Mutating a minibinder against zona pellucida sperm-binding protein 4-like

A leucine on a target strand lies at the heart of this site, pairing its backbone with the binder while several binder side chains gather around it. The target is zona pellucida sperm-binding protein 4-like from Chiloscyllium plagiosum, possibly a single domain of it.

Target sequence: VYTLPPPLAASEDGILRLELRIATDGSYSWWYRDSGYPIQRILQESVFVEVRVKDRTDPMIVLRLRDCWATPVPAPDHEVQWSLLVDGCPYEGDDYLTLLHPVGVSSGLQFPTHHKRFEVKTFVFLDGVSEQPLSGQVYLHCSAEVCSPSAQDDCTPRCGPRTRRSALLHEGTLVSAPGPVLLEVENS

Starting minibinder, 63 residues: QPRYLPVGGKNMDKLMAVLKEAQAELERTGASEVIAELEIQGRKFNLRVWFEDGILRFSSKEQ

Backbone model:
């Protein structure tokens, strides 16, 4: 006789815990730790982002990204924002390309639907005031929710925006990277 | 005007072209820095560009 694995635990209080982390490359195999921020990137290189649900074991739930954006300072509600994803879909308003990467069984993850991955080329915020060396700090944020598929909602994004969203209004649970991405011009 | 201007996409190409021009001028003249002009979305910036420990660096200030 052998014992079965313990049953999957549900969150008792329903608090949604999220993590936003950056992979070292497009394989999503290695991650910068919190102590690895600020992360250095060359301008126009890609940043490989994952948002994941923490402390949930229900295989039926799906992480749904609402919005993802960048700010020049840590505050996620800063007046200057660069959109990356809008309502789960790549932002297309300025010819900058955000690429969604599916996360399925081939990922090796215990709960693939608890993860969402996207890739974006780096960009910079030009400071109109500062005379200090420009380090090119970019802070990444997402809003997200947990979705349980049903007949009314299969938890997939519908890309084809018909309504502009205010840059400061983001529905869902907020998650931010632990620190900034620092952007450099190419090394000699 | 907001303090920060986000630059990506085709506007990043403009920025990179200005930075490459400034880099060439630094290398040609041996100067410690170059001031270049950049206009994006109707806003005009001075870029200060220099080498620091072999890395090309820049800062901006709106005109």
């Amino acid at each position: 006789v052998y014992t079965l694995p313990p049953p999957l635990a549900a969150s008792e209080d329903g608090i949604l815990r999220l993590e936003l982390r950056i992979a070292t490359d497009g394989s999503y195999s290695w991650w910068y730790r919190d102590s690895g921020y600020p992360i250095q990137r060359i301008l126009q290189e890609s940043v490989f982002v994952e948002v994941r649900v923490k402390d949930r074991t229900d295989p039926m739930i799906v992480l749904r990204l609402r919005d993802c954006w960048a700010t020049p300072v840590p505050a996620p509600d800063h007046e200057v924002q660069w959109s990356l994803l809008v309502d789960g879909c790549p932002y297309e308003g300025d010819d900058y390309l955000t690429l969604l990467h599916p996360v399925g069984v081939s990922s090796g993850l215990q709960f693939p639907t608890h993860h969402k991955r996207f890739e974006v080329k780096t960009f910079v915020f030009l400071d109109g005031v500062s005379e200090q060396p420009l380090s090119g700090q970019v802070y990444l944020h997402c809003s997200a929710e947990v979705c349980s598929p049903s007949a009314q909602d299969d938890c997939t994004p519908r890309c084809g925006p018909r309504t502009r969203r205010s840059a400061l209004l983001h529905e869902g649970t907020l998650v931010s990277a632990p620190g900034p991405v620092l952007l450099e011009v190419e090394n000699s | 005007q907001p303090r920060y201007l986000p630059v990506g996409g085709k506007n990043m190409d403009k920025l990179m072209a200005v930075l490459k021009e400034a880099q060439a001028e630094l290398e040609r003249t041996g100067a410690s820095e170059v001031i270049a002009e950049l206009e994006i979305q109707g806003r005009k910036f001075n870029l200060r560009v220099w080498f620091e420990d072999g890395i090309l660096r820049f800062s901006s200030k709106e005109q």

All structures and outcomes here are computed, and none has been confirmed by experiment. Each mutant is made from, and compared with, the best design so far, called the reference.

1. Binder V7, in the first strand, forms a backbone hydrogen bond with target V124 and rests against L126. Does V to W at position 7 weaken or strengthen binding? It is predicted to weaken it greatly. The binder can no longer be placed reliably, perhaps because tryptophan is too bulky for the paired strands.

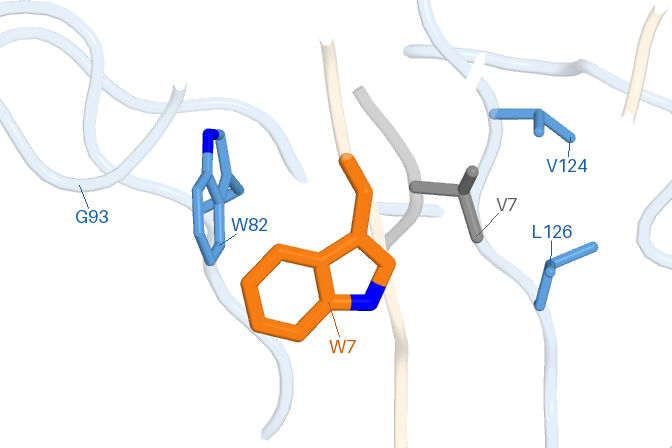
V to W at position 7, with the old side chain gray, the new one orange, and target W82, G93, V124 and L126 blue. These views use one predicted model apiece and draw its polar contacts as dashes; some don't hold up in repeat predictions, and the text doesn't count them.

2. Binder L15, in the helix, only grazes target V124. Does L to I at position 15 give a better binder? No, a poorer one is predicted. Isoleucine reaches target L126, but its branching close to the backbone may suit the helix less well.

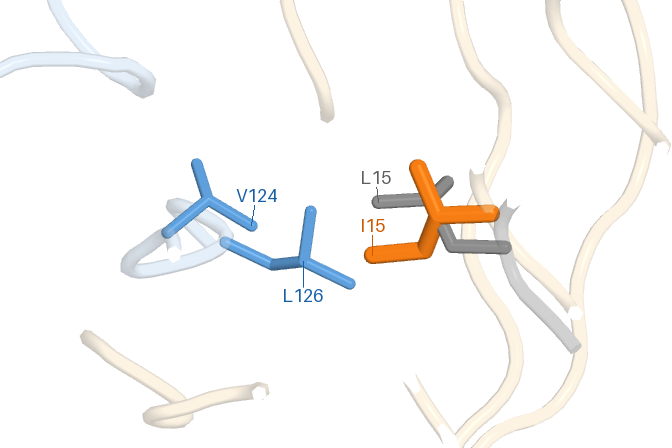
L to I at position 15, with target V124 and L126.

3. Is L to M at position 15, replacing the same leucine beside target V124, predicted to be better? No, it is comparable, and leucine stays. Methionine contacts target V124 and L126, so added contact alone does not seem to help here.

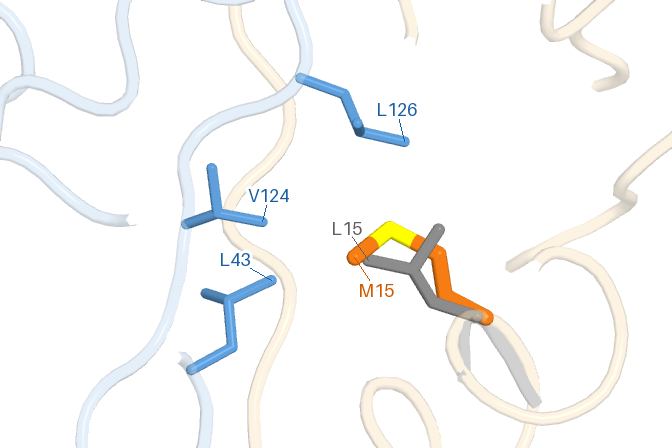
L to M at position 15, with target L43, V124 and L126.

4. Binder F45, in the third strand, leans on target L126. Does F to I at position 45 weaken predicted binding? No, it is equivalent, and the reference stands. Isoleucine nearly loses touch with L126 while binder S59 meets target E131, suggesting that the ring is dispensable.

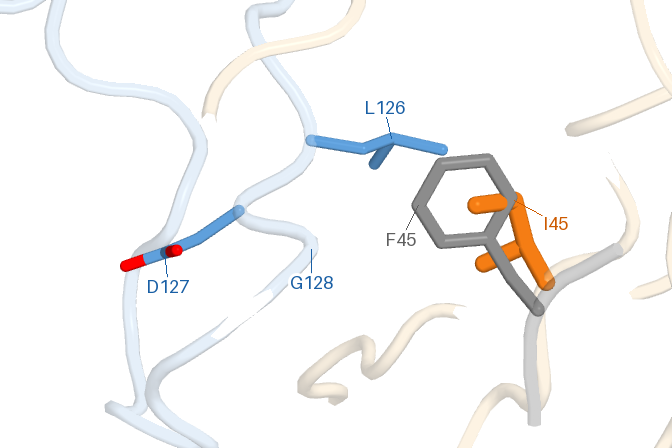
F to I at position 45, with target L126, D127 and G128.

5. Binder G8, in a loop, makes only faint contact with target W82, Y96 and F123. Does G to P at position 8 improve on the reference? Yes, it is the better binder in prediction and is carried forward. Proline nestles against these aromatic residues, probably supplying nonpolar surface while stiffening the loop.

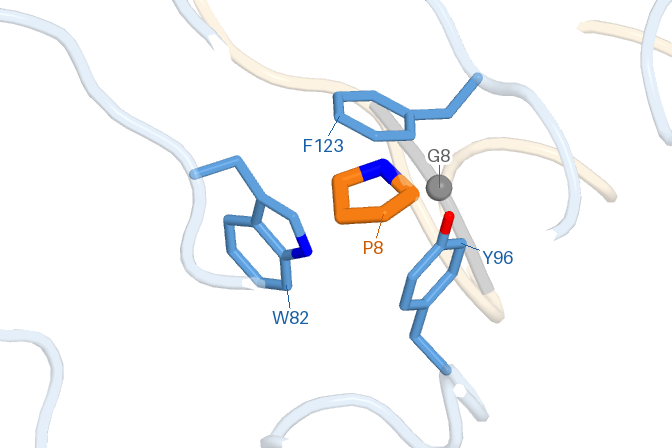
G to P at position 8, with target W82, Y96 and F123.

6. Binder M16, in the helix, touches target L43, while binder E62, in the fourth strand, pairs its backbone with target G128. Are M to Q at position 16 and E to D at position 62 together predicted to be better? Yes, and both enter the reference. Q16 keeps the L43 contact and hydrogen bonds to target Q44, D62 keeps the G128 pairing, and binder K61 gains a backbone bond to target D127. The new amide may help, but neither mutation is tested alone.

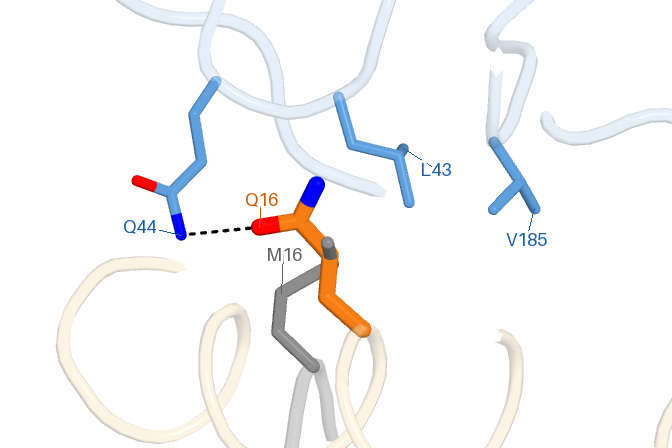
M to Q at position 16, with target L43, Q44 and V185.

7. Binder S60, in the fourth strand, touches target L126 and hydrogen bonds with S130 and the D127 backbone. What does S to F at position 60 do to binding? It is predicted to be far weaker, so serine stays. No dependable bound arrangement emerges, and the ring probably cannot fit where the small hydroxyl sits.

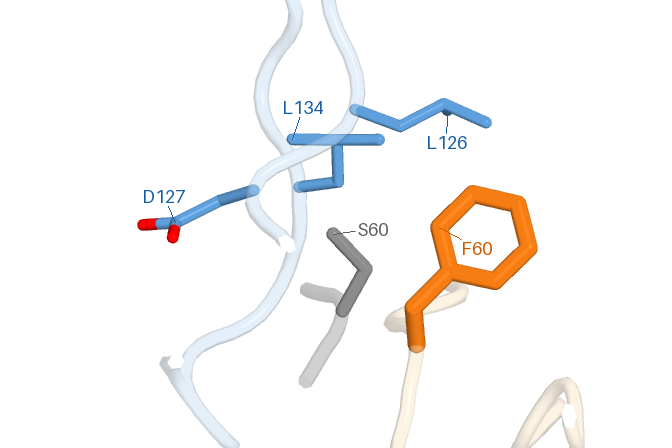
S to F at position 60, with target L126, D127 and L134.

8. Binder Y4, in the first strand, lies against target P72, V73, H78, V80, F125 and D127, and binder W50, in the third, against target P133. Do Y to W at position 4 and W to F at position 50 make a better binder? No, the prediction is on par, and neither is kept. W4 trades target H78 for L126, and F50 still meets P133. Both sites may accept other aromatic rings, though opposing effects could cancel.

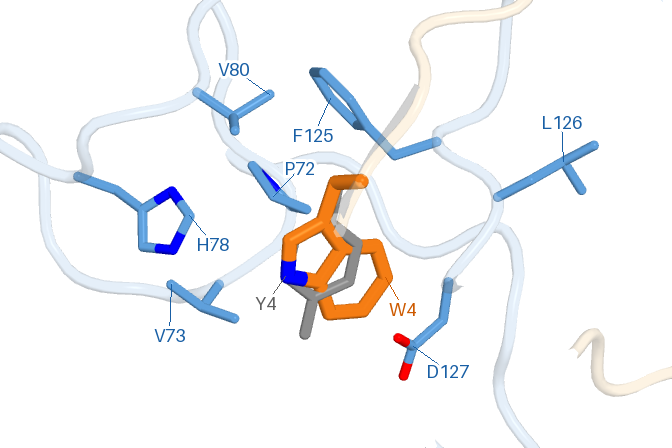
Y to W at position 4, with target P72, V73, H78, V80, F125, L126 and D127.

9. Is S to N at position 60, replacing the serine bonded to the target's D127 backbone, predicted to be better? No, it is worse. Asparagine bonds to the target's G128 backbone instead, and binder K61 and D62 lose their backbone pairing, although new bonds form elsewhere. As with phenylalanine, size is the likely difficulty.

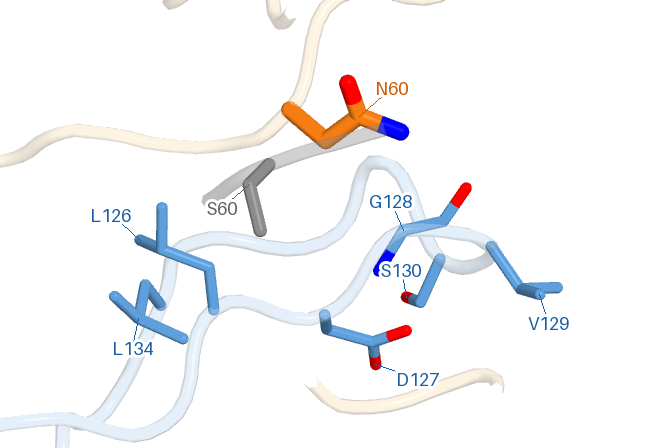
S to N at position 60, with target L126, D127, G128, V129, S130 and L134.

10. Binder R3, in the opening loop, forms salt bridges with target D127 and E131, touches V129 and pairs with the G128 backbone. Is the binder weaker or stronger with R to N at position 3? It is predicted to be weaker, so arginine stays. Asparagine makes backbone hydrogen bonds with D127 and G128 but loses the salt bridges, suggesting that this acidic patch favors a positive charge.

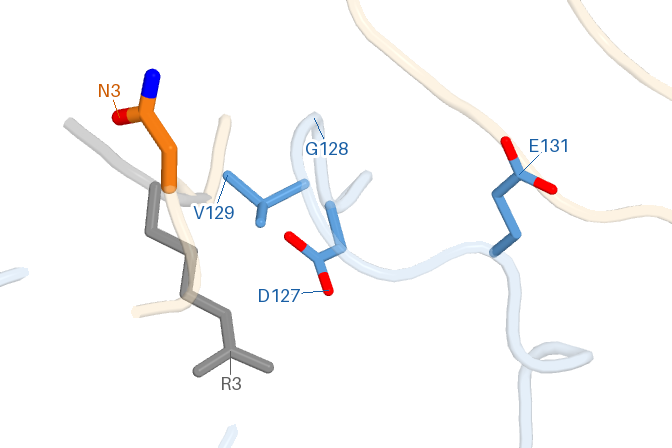
R to N at position 3, with target D127, G128, V129 and E131.

11. Binder I55, in the fourth strand, contacts target E184. Does I to L at position 55 improve on the reference? No, the two are modelled as on par, and isoleucine remains. Leucine only brushes E184, so that contact appears to matter little.

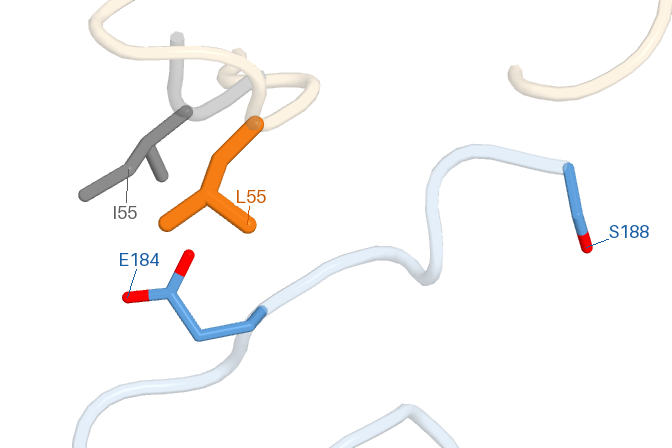
I to L at position 55, with target E184 and S188.

12. Binder K61, also in the fourth strand, pairs with the backbone of target D127 and touches S130. Is K to D at position 61 predicted to be better? No, it is worse, and lysine stays. Aspartate touches target V129 and loses the pairing, plausibly because nearby D127 and E131 repel it.

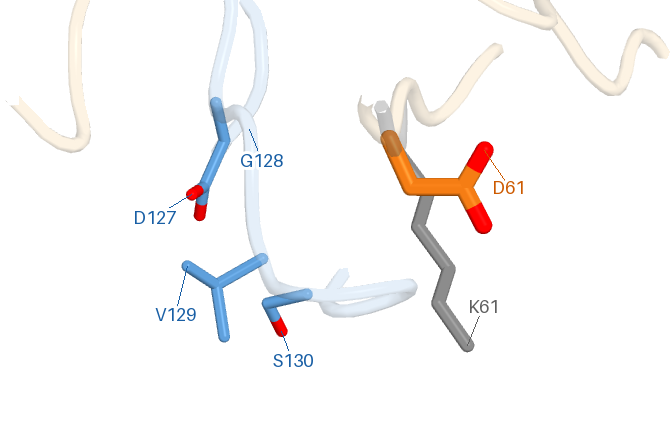
K to D at position 61, with target D127, G128, V129 and S130.

13. Binder R3 bridges to target D127 and E131, while binder G9, in a loop, skims target Q44, D94 and Y96. How do R to M at position 3 and G to Y at position 9 affect binding? The prediction is far weaker, and both are dropped. The complex is too uncertain to show contacts. Lost charge, a crowded loop or both could be responsible.

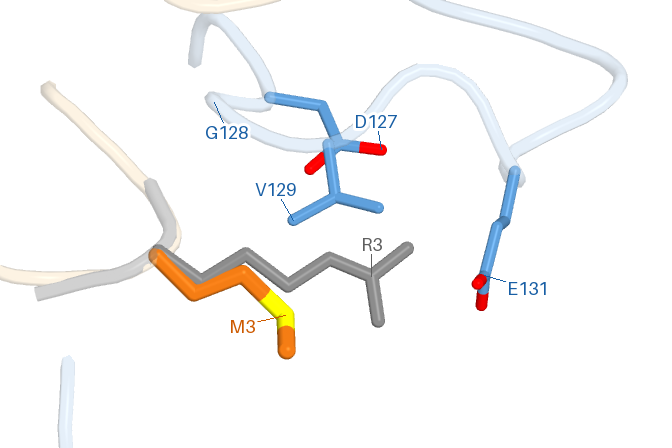
R to M at position 3, with target D127, G128, V129 and E131.

14. Binder M12, in the helix, presses against target L43, Q44, F123 and V124. Does M to A at position 12 weaken binding? It is in fact predicted to strengthen it, and this mutant becomes the reference. Alanine hardly reaches the target, but binder G9, K10 and D13 gain contacts with target Q44, D95 and Y96, respectively. A smaller side chain may let the start of the helix settle closer, even though binder Q16 and K61 lose hydrogen bonds.

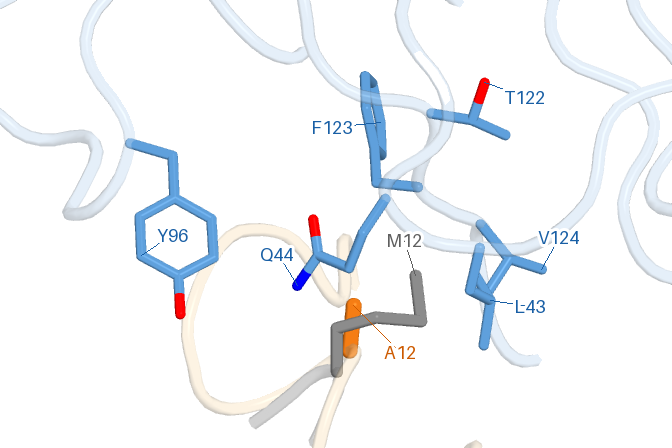
M to A at position 12, with target L43, Q44, Y96, T122, F123 and V124.

15. Binder F45 still rests on target L126. Is F to M at position 45 predicted to be better? Yes, and it is carried forward. Methionine keeps that contact, binder F58 gains packing and a backbone bond with target L134, and binder K61 forms a salt bridge with target E131. A flexible chain may reach L126 better than isoleucine while letting its neighbors settle better than phenylalanine does.

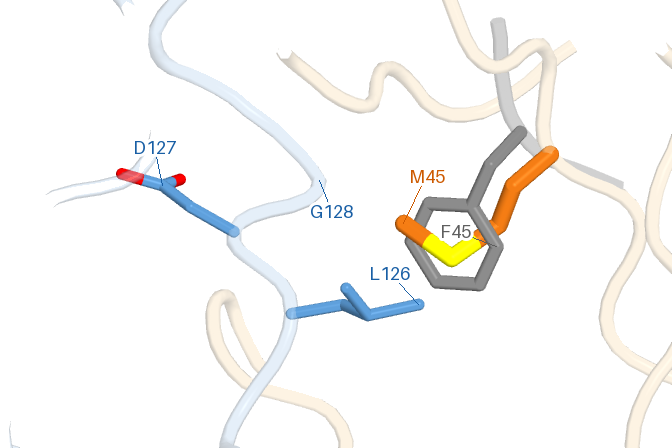
F to M at position 45, with target L126, D127 and G128.

16. Binder V7 now touches both target V124 and L126, retaining its backbone bond to V124. Does V to F at position 7 weaken or strengthen binding? It is predicted to weaken it greatly, so valine stays. Phenylalanine keeps these contacts, and binder S60 losing touch with L126 hardly explains so large a drop. Taken with the tryptophan result, it suggests limited room.

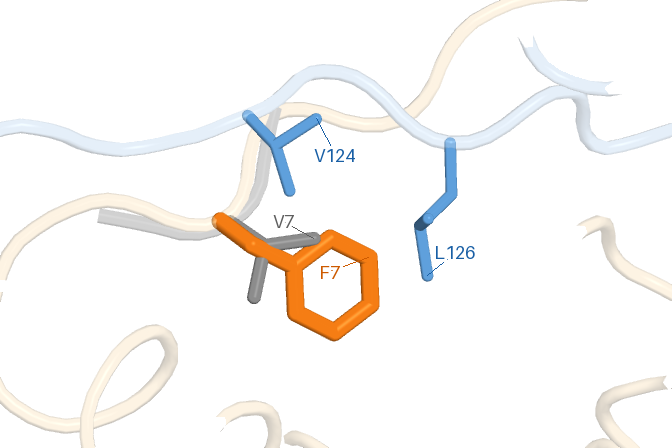
V to F at position 7, with target V124 and L126.

The best design carries P8, A12, Q16, M45 and D62. It is predicted to bind far better than the start, with a confidently modelled interface.

Final sequence: QPRYLPVPGKNADKLQAVLKEAQAELERTGASEVIAELEIQGRKMNLRVWFEDGILRFSSKDQ

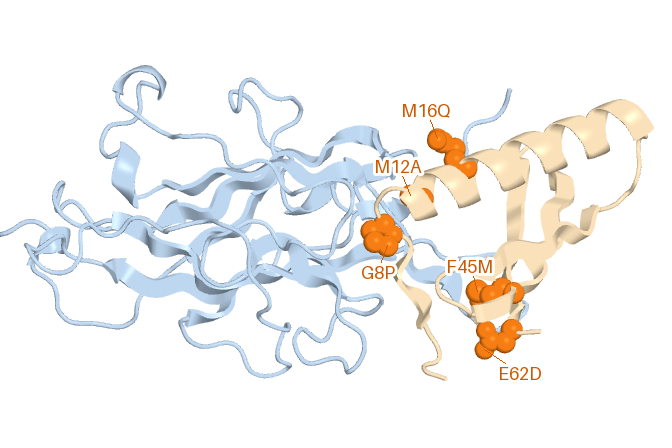
The final complex, with the target pale blue, the binder pale orange, and side chains that differ from the start as orange spheres.

The predictions favor a binder whose positions 3, 5 and 7 pair backbone to backbone with target G128, L126 and V124, while positions 58 and 62 pair with target L134 and G128. Around target L126, they favor compact valine at binder position 7, flexible methionine at 45 and small serine at 60. An aromatic residue at binder position 4 covers the patch around target V80 and F125, and proline at 8 suits target W82 and F123. Positive side chains at binder positions 3 and 61 complement target D127 and E131, and alanine is preferred to methionine at 12.

The predictions disfavor large rings at binder position 7, larger replacements for serine at 60, isoleucine at 15, loss of the charge at 3 and a negative charge at 61.